# Nanobody variants against an ASCH domain-containing protein

The target is an ASCH domain-containing protein from the Terrabacteria group.

Target sequence: MIISERTAQFGWEDDDGRGMRIIRMIMDGSKTATCSPMFSYTEDELAEIYANKDQIVTVIDKDERPWCNIRMLDVFETPFGDPDPRLVSGEGAGEDAEKFRQDHRLEWKDWFEEQGYALTEQMMLVAEVFELVEVAE

Starting nanobody, numbered sequentially along the chain: QVQLQESGGGLVQAGGSLRLSCAASGTLRIINGMGWYRQAPGKEREFVATITRRGRTKYADSVKGRFTISRDNAKNTVYLQMNSLKPEDTAVYYCAVRILVARIRTYWGQGTQVTVSS

All structures and binding outcomes here are computed, and none is measured.

## I104Q

The reference, initially the starting nanobody, has no reliably modelled pose, so the contacts of its CDR3 residue Ile104 are unknown. The predicted verdict on I104Q is an equivalent binder. Gln104 rests against target Gln9, Gly11 and Trp12 and hydrogen-bonds to the Gly11 backbone, to no evident advantage.

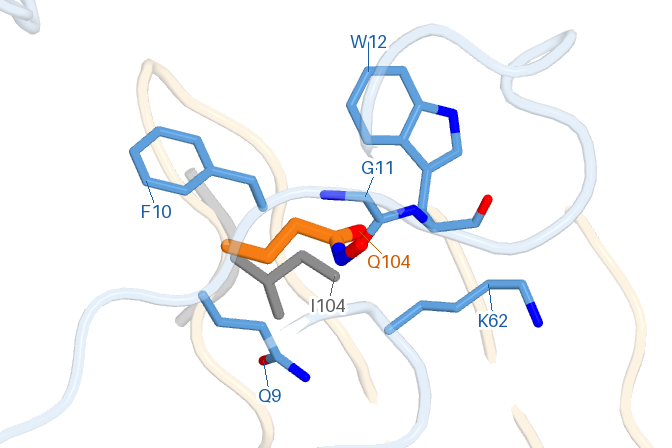
I104Q near target Gln9, Gly11 and Trp12, with the old side chain gray, the new one orange and target residues blue. Each close-up shows one of several predicted models, with close polar atoms joined by dashes; the text follows the consensus of the predictions, so the two can differ.

## L28H

Binder Leu28, in CDR1, has no established partner. Relative to the reference, L28H is predicted to be neutral for binding. His28 makes no lasting target contact, which may explain the indifference.

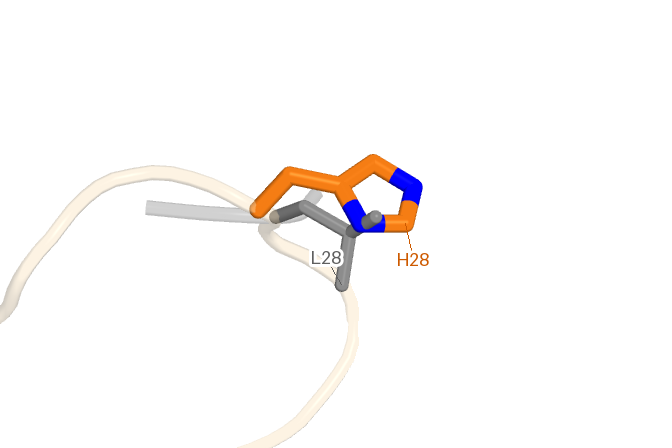
L28H, with the old binder overlaid on the new pose and no target residue close enough to draw.

## R105K and Y107F

These CDR3 mutations keep a positive charge at 105 and remove the hydroxyl at 107; neither original residue has known contacts. The predicted advantage goes to the reference. The variant cannot be placed reliably, and neither mutation can be blamed individually.

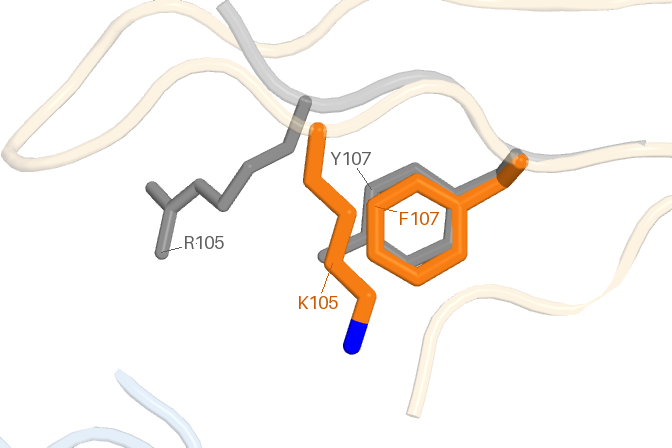
R105K and Y107F, with the old binder overlaid on the new pose and no target residue close enough to draw.

## Y107W

Binder Tyr107, its partners unresolved, becomes a larger aromatic. The computed verdict is detrimental. The pose remains uncertain, but both tryptophan and the earlier phenylalanine lack the tyrosine hydroxyl, hinting that it matters.

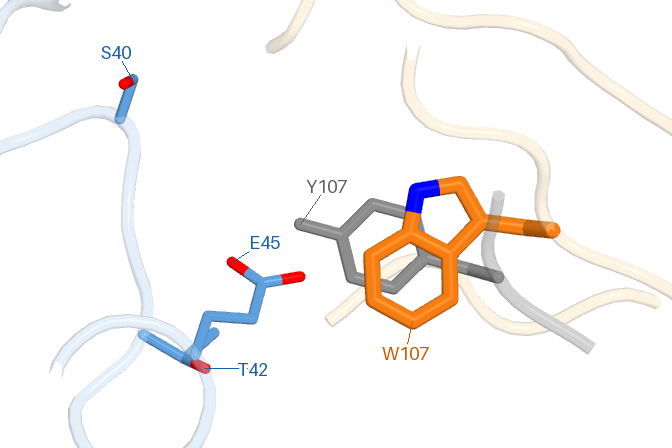
Y107W near target Ser40, Thr42 and Glu45.

## L28A

Binder Leu28, with no assigned contacts, shrinks to alanine. Predicted binding gets neither stronger nor weaker. Ala28 does not consistently touch the target, so the leucine side chain appears dispensable.

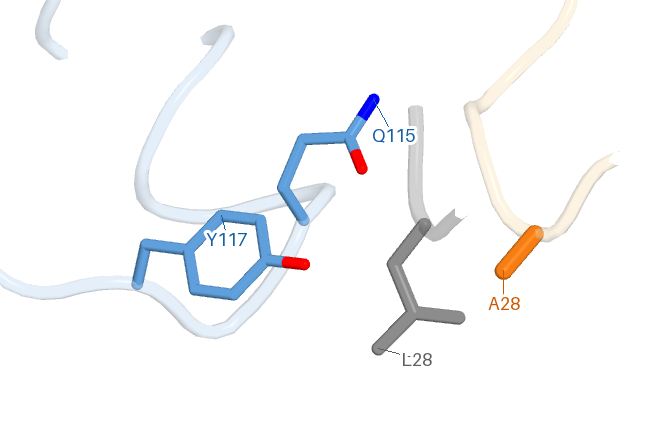
L28A near target Gln115 and Tyr117.

## I30L and R98S

CDR1 Ile30 becomes its isomer and CDR3 Arg98 loses its charge; their original contacts are unknown. The modelled hold is neither tighter nor looser. Leu30 leans on target Trp111, while Ser98 finds no steady partner. Opposing effects could be hidden in the pair.

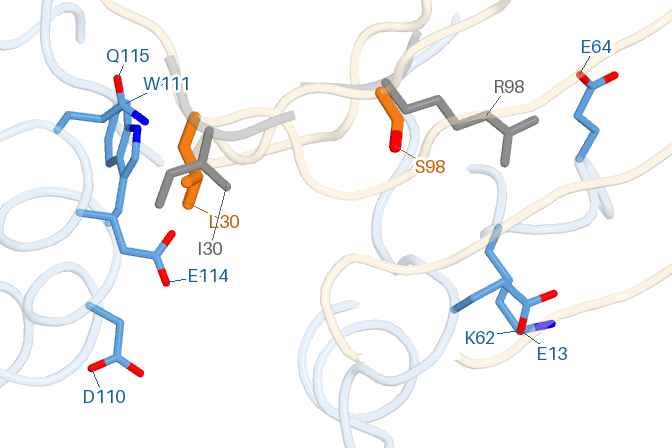
I30L and R98S near target Glu13, Lys62, Glu64, Trp111 and Gln115.

## R105M

Binder Arg105, still without defined partners, becomes uncharged methionine. The prediction is an equivalent binder. Met105 lies against target Glu45, suggesting that this position can manage without a positive charge.

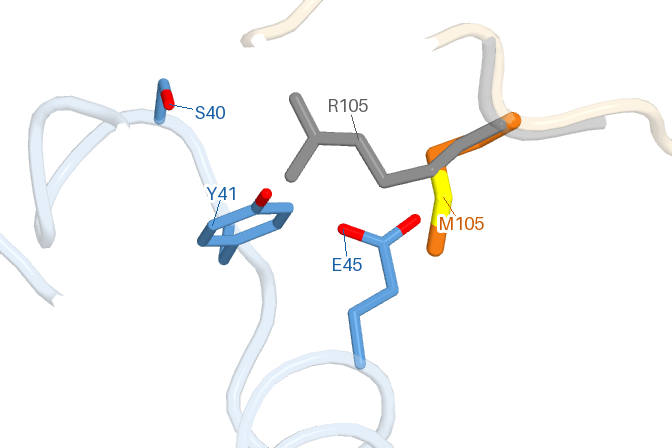
R105M near target Ser40, Tyr41 and Glu45.

## R56N

CDR2 Arg56, whose contacts are undetermined, becomes a shorter, neutral residue. R56N is expected to be neutral for binding. The variant also lacks a dependable pose, so contacts offer no explanation.

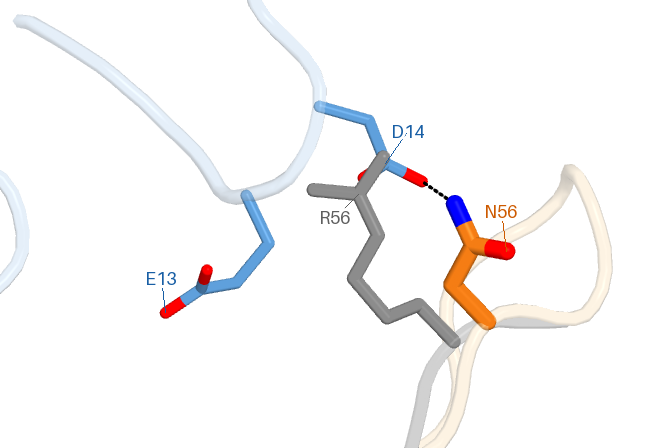
R56N near target Glu13 and Asp14.

## T52V

CDR2 Thr52, with no known partner, trades its hydroxyl for a methyl. The predicted comparison with the reference is a tie. Val52 has no persistent target contact, and the similar shape probably disturbs little.

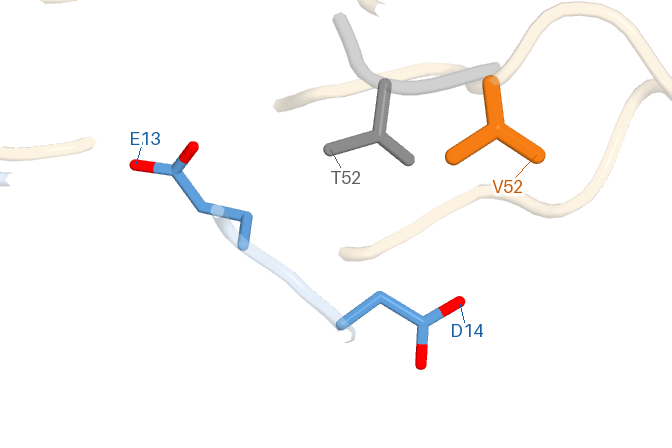
T52V near target Glu13 and Asp14.

## R98K and R103H

Two CDR3 arginines with unresolved contacts change together. The computed verdict is inconsequential. Lys98 only grazes target Gln9, Lys62 and Glu64, while His103 sits against the strand residues Ala8 and Phe10. That packing may offset any cost of losing the arginine.

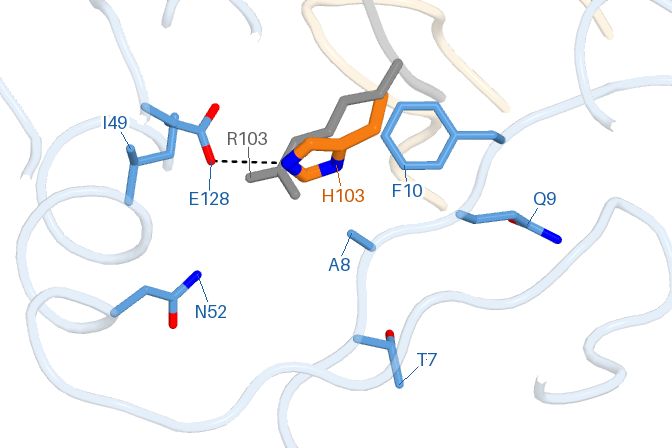
R103H near target Ala8, Phe10 and Glu128.

## L28W and R103L

Binder Leu28 gains bulk and Arg103 becomes hydrophobic; neither has established partners. The predicted effect is weaker binding. No trustworthy pose emerges. Tryptophan may be too large at 28, or leucine may lack polarity that histidine retains at 103, but the pair cannot separate these possibilities.

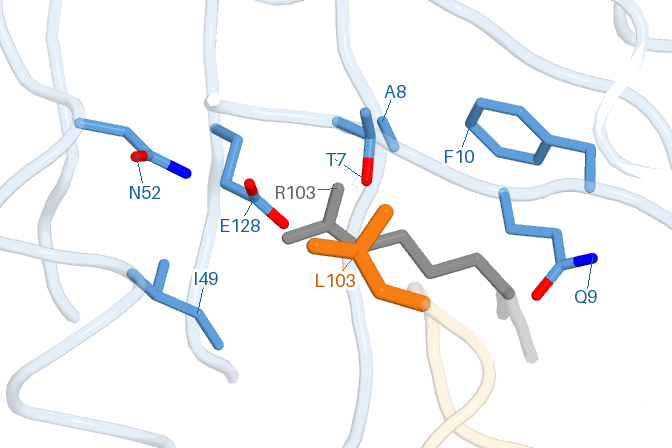
R103L near target Ala8, Phe10 and Glu128.

## Y107I

Binder Tyr107, its contacts still unknown, loses both ring and hydroxyl. The modelled hold is looser. The pose is again unresolved. Phenylalanine (alongside R105K), tryptophan and isoleucine all fare worse, suggesting a need for tyrosine's precisely placed hydroxyl.

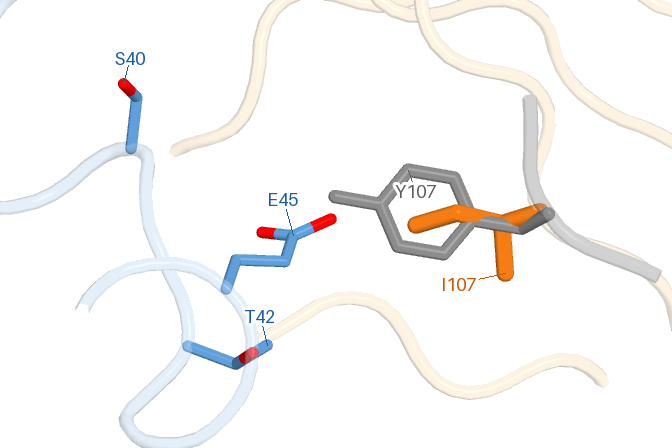
Y107I near target Ser40, Thr42 and Glu45.

## L28Q

Binder Leu28, without a defined partner, becomes polar glutamine. The predicted verdict is an equivalent binder. Gln28 merely brushes target Gln115, consistent with a peripheral position.

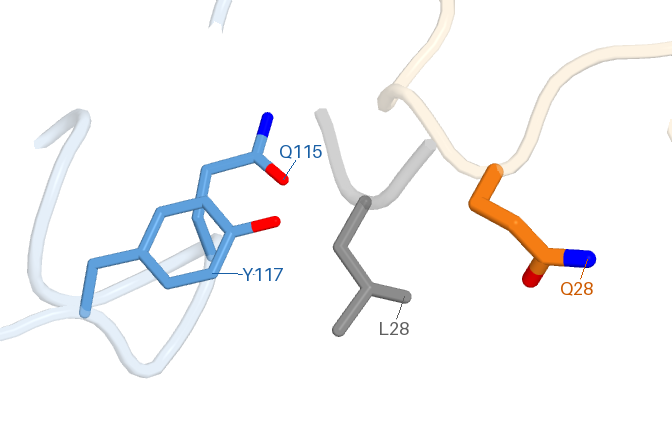
L28Q near target Gln115 and Tyr117.

## I99R

CDR3 Ile99, whose contacts are unknown, becomes long and positively charged. I99R is predicted to be beneficial for binding and becomes the reference. Arg99 forms a salt bridge with target Glu45 and a hydrogen bond to the Ser40 backbone. Isoleucine's side chain can make neither, so these bonds plausibly anchor the loop to this helical region.

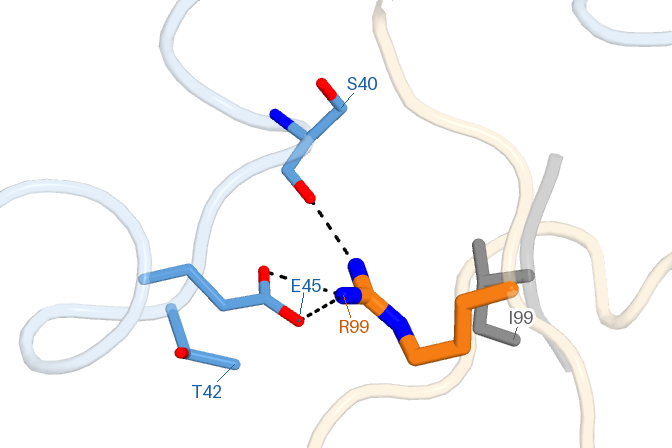
I99R near target Ser40, Thr42 and Glu45.

## I30F

In the I99R reference, CDR1 Ile30 touches target Trp111 and Gln115. With phenylalanine here, the predicted advantage goes to the variant by a large margin, and it becomes the reference.

Phe30 keeps both partners, adds target Phe39, Ser40 and Tyr117, and hydrogen-bonds through its backbone to Gln115. Its ring probably fills this aromatic patch better than isoleucine or the leucine tried earlier. Elsewhere, binder Arg29 gains a hydrogen bond to the target Tyr41 backbone, while binder Asn32 and Arg98 now contact target Trp111 and Trp12, respectively.

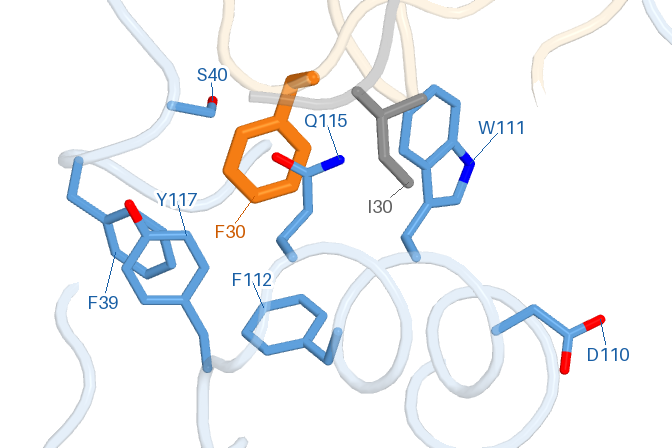
I30F among target Phe39, Ser40, Trp111, Gln115 and Tyr117.

## I104V and R105F

Binder Ile104 touches target Trp12 and shares a backbone-to-backbone hydrogen bond with Gln9. Binder Arg105 lies against target Glu45 and forms a salt bridge with Glu48. The computed verdict on changing both is beneficial, and both are kept.

Val104 preserves the backbone bond and now packs against target Gln9 and Phe10. Phe105 gives up the salt bridge and nestles against target Tyr41, Glu45 and Ile49. Binder Leu100 shifts from target Ser40 to Trp12, and binder Val101 gains Ser40 and Tyr41, while binder Phe30 loses its Gln115 hydrogen bond and Tyr117 contact. Better nonpolar packing of CDR3 may outweigh these losses, though neither mutation can be credited alone.

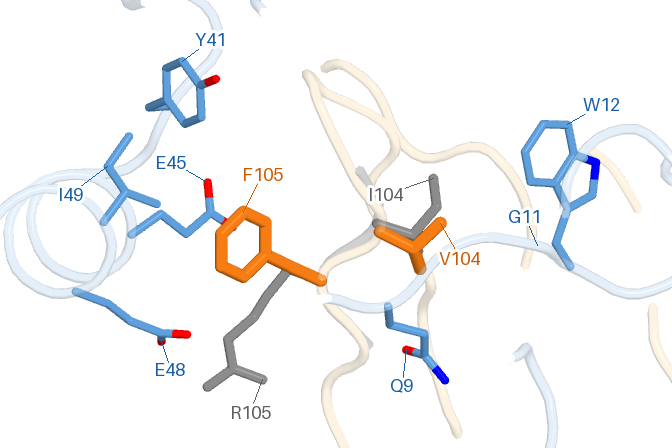
I104V and R105F near target Gln9, Trp12, Tyr41, Glu45, Glu48 and Ile49.

## The resulting design

The best design carries I30F, I99R, I104V and R105F. It is predicted to bind far better than the start, with a confidently modelled interface.

Final sequence: QVQLQESGGGLVQAGGSLRLSCAASGTLRFINGMGWYRQAPGKEREFVATITRRGRTKYADSVKGRFTISRDNAKNTVYLQMNSLKPEDTAVYYCAVRRLVARVFTYWGQGTQVTVSS

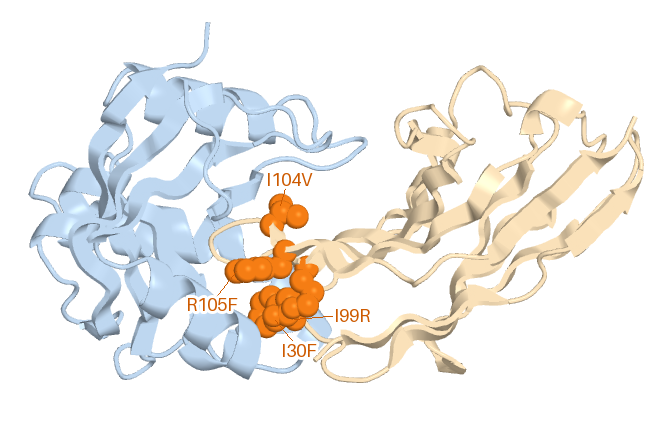
The final complex, with the target pale blue, the binder pale orange and side chains differing from the start as orange spheres.

## What the target wants

The predictions favor aromatic packing surrounded by positive charges that meet the target's acidic residues. The clearest requirements are phenylalanine at binder position 30, against target Phe39, Ser40 and Trp111, and arginine at 99, reaching target Glu45 and the Ser40 backbone. Binder Tyr107 also hydrogen-bonds to Glu45 in the final model, which may explain why its replacements fare poorly.

CDR3 carries much of the remaining interface. Binder Val104 and Phe105 are favored as a pair, with a compact residue on the target's Gln9 strand and a ring beside Tyr41 and Ile49. Binder Leu100 supplies hydrophobic contact with target Trp12 and Trp111.

Binder Arg103 forms salt bridges with target Glu48 and Glu128, Arg98 with Glu13, Arg56 with Asp14 and Arg53 with Glu114. Their individual value is uncertain: Arg53 is untested, and some replacements at the others were tolerated in the starting design.

The predictions argue against replacing binder Tyr107 or combining L28W with R103L. They offer little reward for histidine, alanine or glutamine at 28, or for valine at 52.